Mutating a minibinder against Gracilibacillus HPr

The target is a phosphotransferase system HPr family protein from Gracilibacillus: MKEFKSKTITLNKKLSINEVLSIHLYEKIYSGNIYLLHNHELINTKHLPDLVTFSLLVEEETEIKCVVEGPNPEEALEEVASRMQTTVLDQAL

The starting binder is an 87-residue miniprotein: MSIKELFIAELFEMMKEYFAEFKRLVRKYKESGSPRVKREVDRYAISLRKIVIAYGVFEGQVGKKQPTRDELLRMYAEAMRIYKEVQ

The predicted pose of the binder on its target:
Amino acid sequence: MKEFKSKTITLNKKLSINEVLSIHLYEKIYSGNIYLLHNHELINTKHLPDLVTFSLLVEEETEIKCVVEGPNPEEALEEVASRMQTTVLDQAL
Amino acid sequence: MSIKELFIAELFEMMKEYFAEFKRLVRKYKESGSPRVKREVDRYAISLRKIVIAYGVFEGQVGKKQPTRDELLRMYAEAMRIYKEVQ
């Protein structure tokens, strides 16, 4: 039976395209599902067009609910939260 | 090929798949008049627009015109022409 966990993340800054890529890449290796929820709109981070357009709509200080379905969901939530706040992948691309 | 160029290629493949499905749905709507099918047509029109937007964002990050841009934009223009026929 798959575990569901959620966490509310408050953006410290507007998401850059590199942060979007970082989140998308993590979902590709994660064996479960990672969703973002804002204003009653739920998107699957596996769907790149939805993730990109979602990132264009949300701003600094926006509360986003991250929902994870799968193994080790607490670890996945922490990983997504970390990727929303870092630019380390930017330098690697 | 950069990782961003790989995602541009992914978006182009999605565009081809979604454009084909969009055309199928419009044909189905023209045959049936079904409001449920029309809602799917509308949903796919939105999806095509999202693909174009995402493509443009990644192309801008790469900083050079991608070889698939003209075909992608041609598909979108045709989709919008078709969509207008059923508004």
């Amino acid at each position: 039976m798959k575990e569901f966990k959620s966490k509310t993340i408050t953006l410290n800054k507007k998401l850059s395209i590199n942060e979007v890529l970082s989140i998308h890449l993590y979902e590709k290796i994660y064996s479960g599902n990672i969703y973002l929820l804002h204003n009653h709109e739920l998107i699957n981070t596996k769907h790149l067009p939805d993730l990109v357009t979602f990132s264009l709509l949300v701003e600094e200080e926006t509360e986003i609910k991250c929902v994870v379905e799968g193994p080790n969901p607490e670890e996945a939530l922490e990983e997504v939260a970390s990727r929303m706040q870092t630019t380390v992948l930017d330098q690697a691309l | 090929m950069s990782i961003k160029e790989l995602f541009i290629a992914e978006l182009f493949e999605m565009m081809k798949e979604y454009f084909a499905e969009f055309k199928r749905l419009v044909r189905k709507y023209k045959e049936s008049g079904s409001p449920r099918v029309k809602r799917e047509v509308d949903r796919y029109a939105i999806s095509l627009r999202k693909i174009v937007i995402a493509y443009g964002v990644f192309e801008g990050q790469v900083g050079k015109k991608q070889p698939t841009r003209d075909e992608l934009l041609r598909m979108y223009a045709e989709a919008m022409r078709i969509y207008k026929e059923v508004q």

The site is mostly helical. The target's Ile17, Leu21, Leu25, Leu48, Pro49 and Val52 form a hydrophobic patch, accompanied by the polar Asn18, His24, His47 and Thr53 and the charged Lys28 and Asp50. The binder meets it with its first two helices. All structures and outcomes here come from computational prediction, with nothing measured at the bench.

1. Due to the mutation of phenylalanine 7 to tryptophan, the predicted interaction is undermined. In the binder's first helix, Phe7 lies against the target's Leu21, His24, Leu25 and Leu48. Tryptophan keeps those partners and also reaches Lys28, so lost contact is not the explanation; perhaps the larger ring fits less comfortably. Phe7 stays.

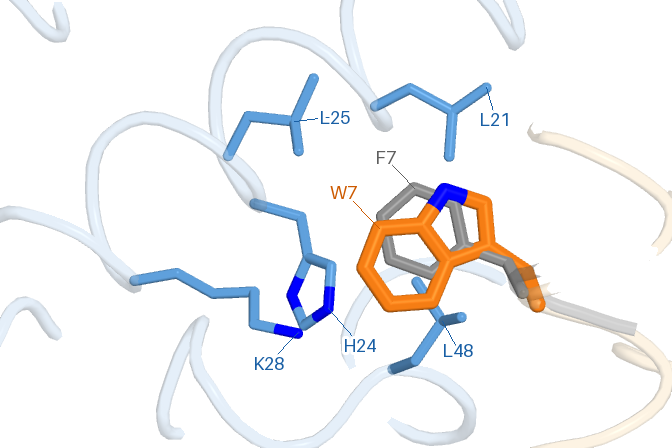
Phenylalanine 7 to tryptophan, with the old side chain gray, the new one orange, and the target's Leu21, His24, Leu25, Lys28 and Leu48 blue. Each close-up shows one of several predicted models, with close polar atoms joined by dashes; the text follows the consensus of the predictions, so the two can differ.

2. Relative to the starting design, glutamate 10 to arginine makes a better predicted binder. This first-helix position trades a salt bridge with the target's Lys28 for a positive charge close to that same lysine, which ought to be unfavorable. The binder's Ala54 gains contact with the target's Pro49, but the contacts do not really explain the improvement. Arg10 is carried forward.

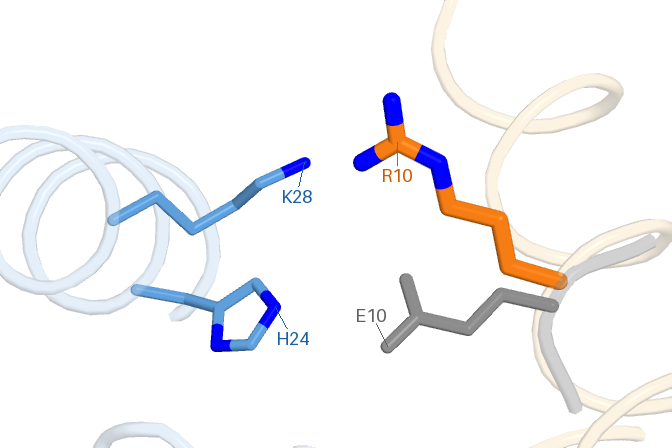
Glutamate 10 to arginine, beside the target's His24 and Lys28.

3. Modelling methionine 14 to glutamate suggests much poorer binding. Met14, also in the first helix, rests against the target's His47 and Pro49, and the mutant cannot be placed reliably on the target. A carboxylate is probably costly to bury against a proline ring, where methionine offers a flexible, nonpolar surface. Met14 stays.

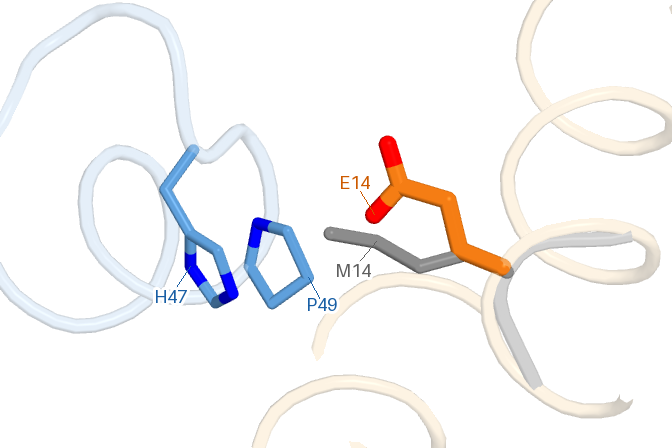
Methionine 14 to glutamate, overlaid on the earlier design's pose, with the target's His47 and Pro49.

4. On this prediction, phenylalanine 7 to histidine would make binding far weaker. Phe7 covers the target's Leu21, His24, Leu25 and Leu48, and with histidine no convincing complex emerges. The smaller, more polar ring may cover these leucines too poorly in this particular sequence background. The mutation is dropped.

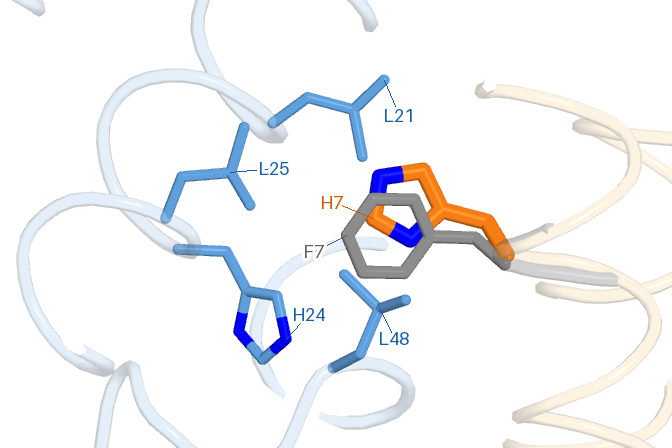
Phenylalanine 7 to histidine, overlaid on the earlier design's pose, with the target's Leu21, His24, Leu25 and Leu48.

5. It would seem that lysine 4 to tyrosine leaves predicted affinity higher. In the best design so far, Lys4, near the start of the first helix, only grazes the target's Ile17, Asn18 and Leu21. Tyrosine hydrogen-bonds to Asn18 and lies against Leu21. A nonpolar ring with a polar tip plausibly suits this edge of the patch. Tyr4 is kept.

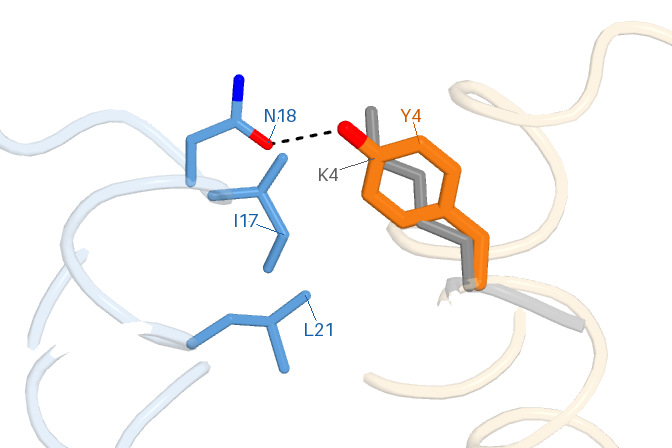
Lysine 4 to tyrosine, with the target's Ile17, Asn18 and Leu21.

6. Following alanine 9 to leucine and leucine 11 to phenylalanine, the target is expected to be bound better than by the best design so far. Both sit in the first helix, but position 9 has no consistent target contact with either side chain. Leu11 touches the target's Pro49, whereas Phe11 spans Leu48 and Pro49, and the binder's Met14 regains contact with His47. Broader hydrophobic coverage could help, as could leucine's effect on the binder itself; the pair cannot be separated. Both go forward.

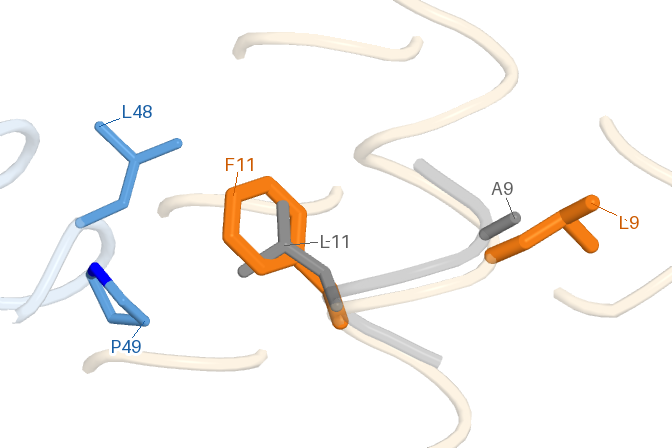
Alanine 9 to leucine and leucine 11 to phenylalanine, with the target's Leu48 and Pro49.

7. With phenylalanine 7 to leucine, phenylalanine 11 to isoleucine and alanine 54 to glycine, the predicted interaction is severely undermined. The binder sits differently. Position 7 leaves the target's Leu21, His24 and Leu48 for Pro49 and Val52, and position 11 leaves Leu48 and Pro49 for Leu56. Position 54, in the second helix, gives up Pro49 and Val52 and just brushes Leu56. Shrinking all three probably spoils the fit that held the original orientation. None is kept.

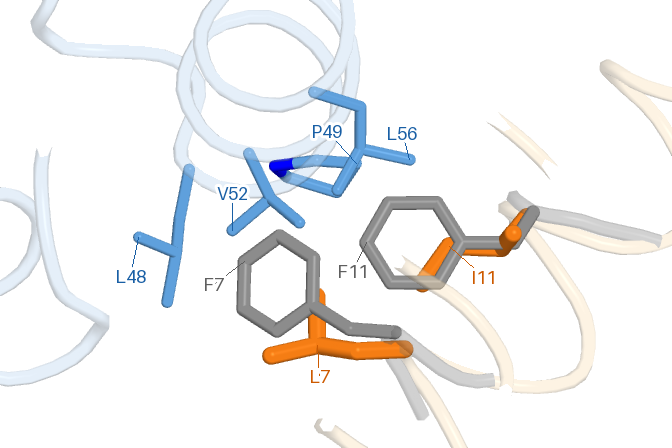
Phenylalanine 7 to leucine and phenylalanine 11 to isoleucine, with the old binder overlaid on the new pose and the target's Leu48, Pro49, Val52 and Leu56.

8. Compared with the best design so far, phenylalanine 7 to tyrosine, phenylalanine 58 to leucine and glutamine 87 to asparagine make a much poorer predicted binder. No dependable binding mode remains. Phe7 had met the target's Leu21, His24 and Leu48, and Phe58, in the second helix, its Ile17 and Leu21. The C-terminal Gln87 had no regular partner. Suspicion falls on the added hydroxyl or the lost ring, but this mutant cannot distinguish them. All are dropped.

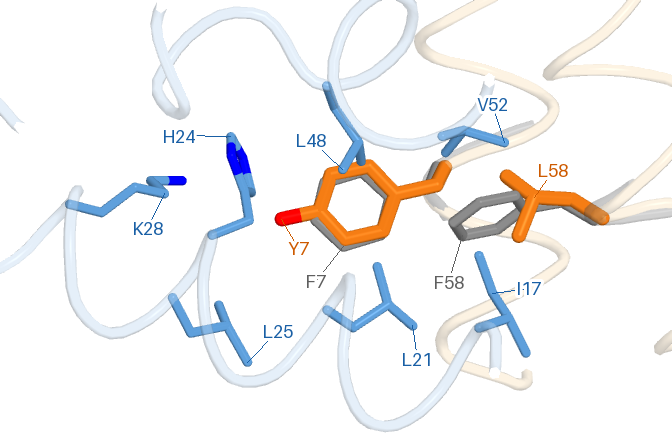
Phenylalanine 7 to tyrosine and phenylalanine 58 to leucine, with the target's Ile17, Leu21, His24, Leu25, Lys28, Leu48 and Val52.

9. Modelling tyrosine 18 to methionine, lysine 50 to glycine and alanine 54 to isoleucine suggests far poorer binding. The binder's position becomes uncertain. Methionine cannot reproduce the hydrogen bond from Tyr18, in the first helix, to the target's His47. Glycine removes the second helix's salt bridge from Lys50 to the target's Asp50, along with that lysine's contact with Thr53. Isoleucine adds bulk where Ala54 meets the target's Pro49 and Val52. Any of these could be responsible, and none is kept.

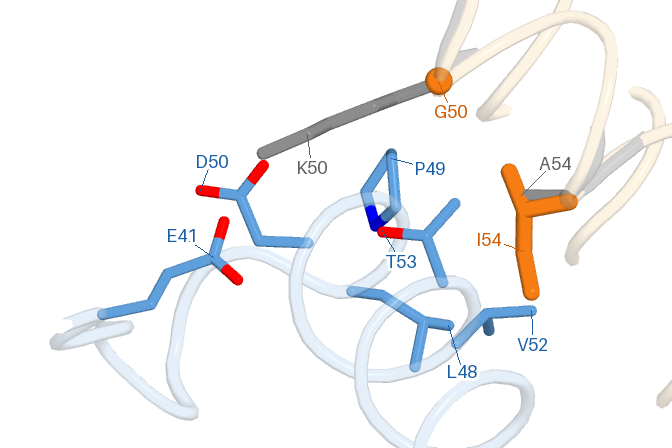
Lysine 50 to glycine and alanine 54 to isoleucine, overlaid on the earlier design's pose, with the target's Pro49, Asp50, Val52 and Thr53.

10. On this prediction, phenylalanine 58 to leucine would make binding much weaker. Without the ring against the target's Ile17 and Leu21, no trustworthy complex forms. Leucine is also hydrophobic, so size and shape seem to matter here. This mutation alone could account for the result of mutant 8. Phe58 stays.

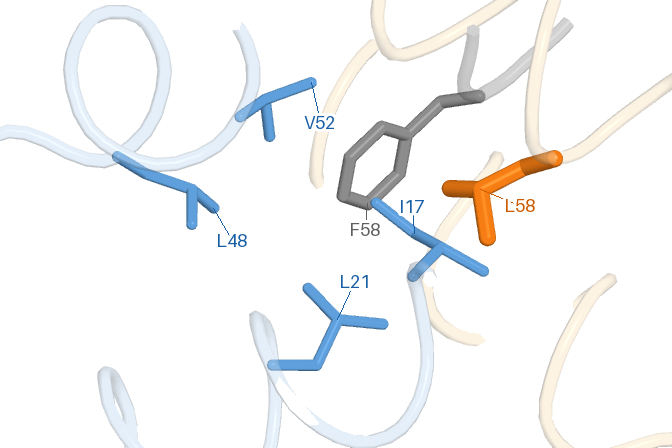
Phenylalanine 58 to leucine, with the target's Ile17, Leu21, Leu48 and Val52.

11. It would seem that phenylalanine 7 to histidine, arginine 10 to glutamate and phenylalanine 11 to leucine together leave predicted affinity higher. His7 keeps the target's Leu21 and Leu48 but lets go of His24. Glu10 restores the salt bridge to Lys28, where Arg10 no longer had a steady partner, and Leu11 holds Leu48 and Pro49 as Phe11 did. The binder's Ile3 picks up Leu21, while Tyr4 loses a contact with Ile17. Histidine was very damaging in mutant 4, which differs from this one at positions 4, 9 and 10, so its effect apparently depends on context. All three go forward, with no single one earning the credit.

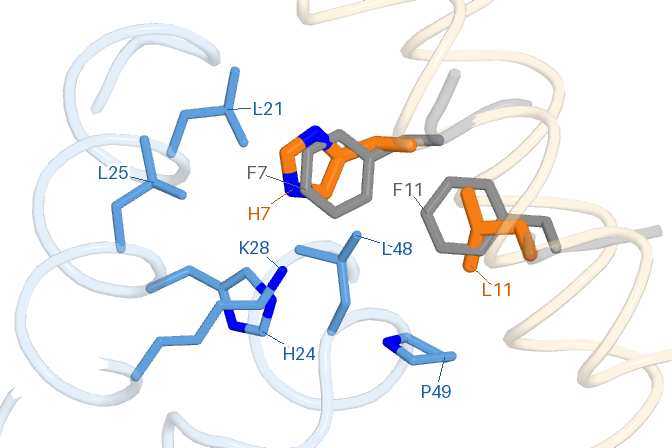
Phenylalanine 7 to histidine and phenylalanine 11 to leucine, with the target's Leu21, His24, Leu25, Lys28, Leu48 and Pro49.

12. Following alanine 54 to isoleucine and phenylalanine 58 to aspartate, the target is expected to be bound far worse than by the best design so far. The mutant finds no well-defined place on it. Aspartate would put a charge where Phe58 covers the target's Ile17, Leu21 and Leu48, and isoleucine may crowd Pro49 and Val52, which Ala54 already touches. Since even leucine is poorly tolerated at 58, aspartate may suffice to explain this. Neither is kept.

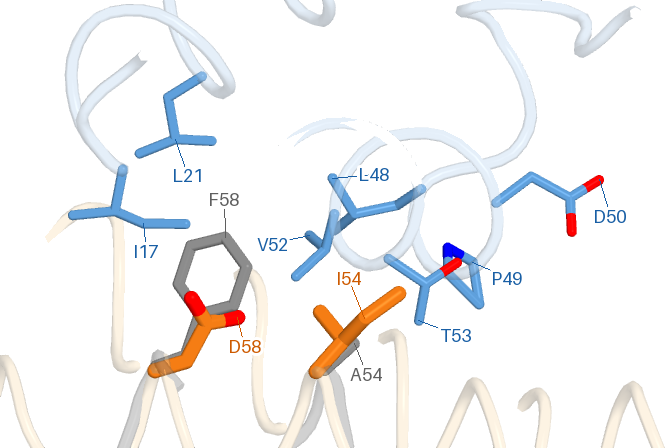
Alanine 54 to isoleucine and phenylalanine 58 to aspartate, overlaid on the earlier design's pose, with the target's Ile17, Leu21, Leu48, Pro49 and Val52.

13. With valine 57 to alanine, the predicted interaction is essentially undisturbed. Val57, in the second helix, touches the target's Ile17 and Val52, and alanine retains only Ile17. The Val52 contact from this position appears dispensable, perhaps because the binder's Ala54 also lies against that residue. With nothing gained, Val57 stays.

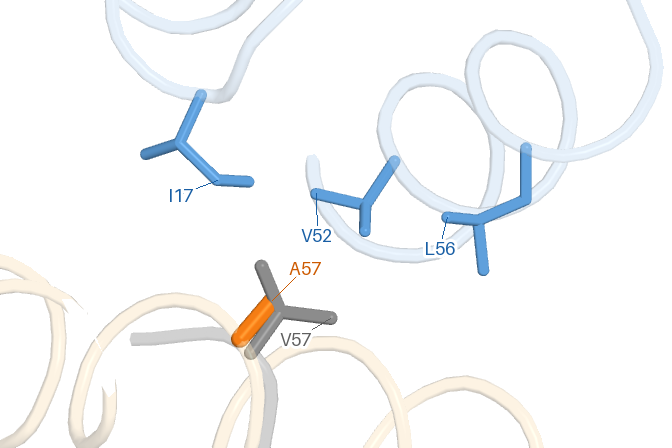
Valine 57 to alanine, with the target's Ile17, Val52 and Leu56.

14. Relative to the best design so far, glutamate 10 to tryptophan makes a poorer predicted binder. The salt bridge to the target's Lys28 disappears, and the indole finds no lasting contact in exchange. The bridge may be useful in this background, though the gain with arginine in mutant 2 shows it is no general requirement. Glu10 stays.

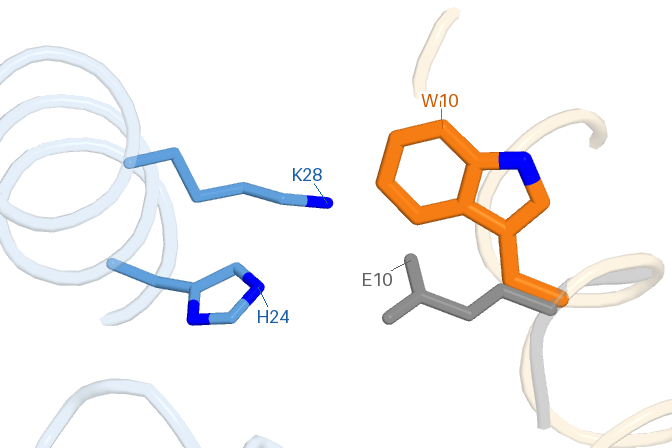
Glutamate 10 to tryptophan, beside the target's His24 and Lys28.

15. Modelling alanine 54 to glycine suggests poorer binding. The alanine methyl sits against the target's Pro49 and Val52, whereas glycine only skims Val52. The binder's Phe58 gains contact with Val52, evidently without making up the loss. Glycine probably leaves a small gap and may also loosen the helix. Ala54 stays.

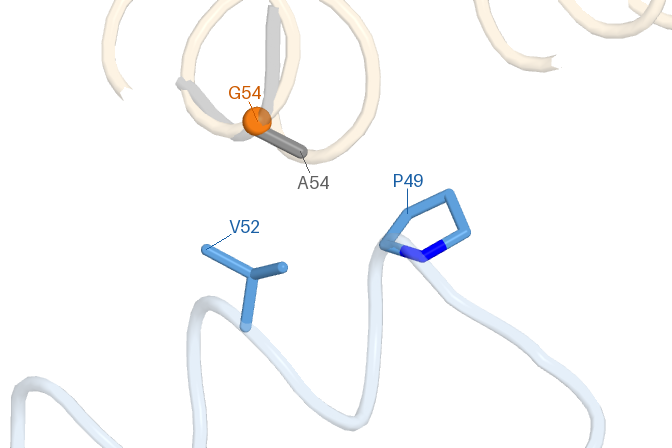
Alanine 54 to glycine, with the target's Pro49 and Val52.

16. On this prediction, leucine 11 to lysine would make binding far weaker. Leu11 covers the target's Leu48 and Pro49, and the mutant has no credible bound arrangement. Both leucine and phenylalanine have been accommodated here, so the likely problem is burying a charge against these nonpolar residues. Leu11 stays.

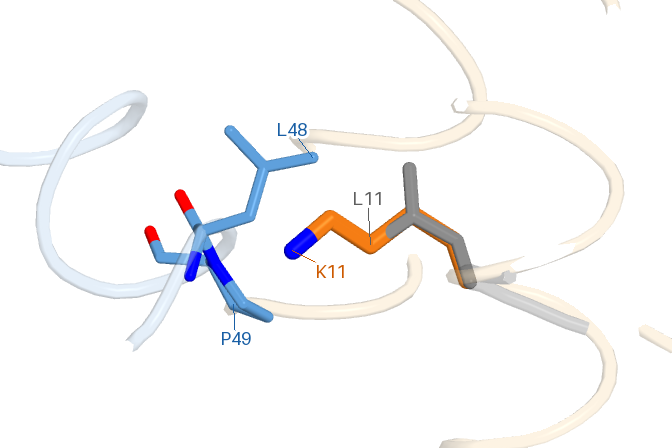
Leucine 11 to lysine, overlaid on the earlier design's pose, with the target's Leu48 and Pro49.

The best design overall is mutant 11, with a confidently modelled interface and far better predicted binding than the start. Its net mutations are lysine 4 to tyrosine, phenylalanine 7 to histidine and alanine 9 to leucine: MSIYELHILELFEMMKEYFAEFKRLVRKYKESGSPRVKREVDRYAISLRKIVIAYGVFEGQVGKKQPTRDELLRMYAEAMRIYKEVQ

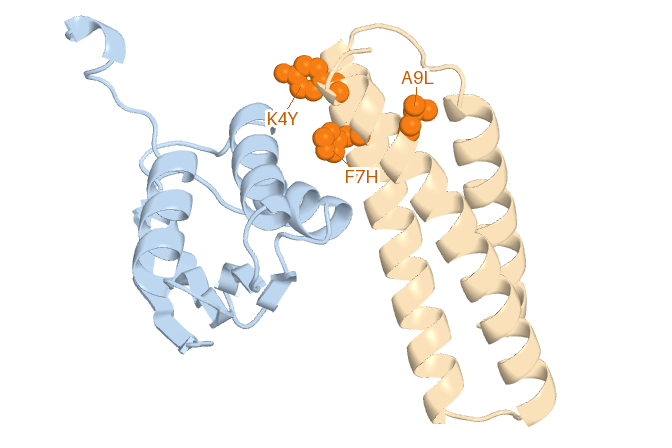
The final complex, with the target pale blue, the binder pale orange, and side chains that differ from the start as orange spheres.

The predictions favor a binder that covers the target's hydrophobic patch with well-fitted side chains. That means phenylalanine at binder position 58 over Ile17, Leu21 and Leu48, leucine or phenylalanine at 11 over Leu48 and Pro49, and methionine at 14 against Pro49. Alanine suits position 54, facing Pro49 and Val52, while 57 accepts valine or alanine. Position 7 takes phenylalanine or, in a suitable background, histidine.

Around the edge, they favor tyrosine at 4, reaching the target's Asn18 and Leu21. The best design also pairs its Glu10 with the target's Lys28, though the preferred charge there varies with context. Its Tyr18 bonds to the target's His47 and its Lys50 to Asp50, but neither was tested alone. The predictions argue against lysine at 11, glutamate at 14, a smaller side chain at 58, glycine at 54, and tryptophan at 7 or 10. Isoleucine at 54 is suspect too, although it appears only alongside other mutations.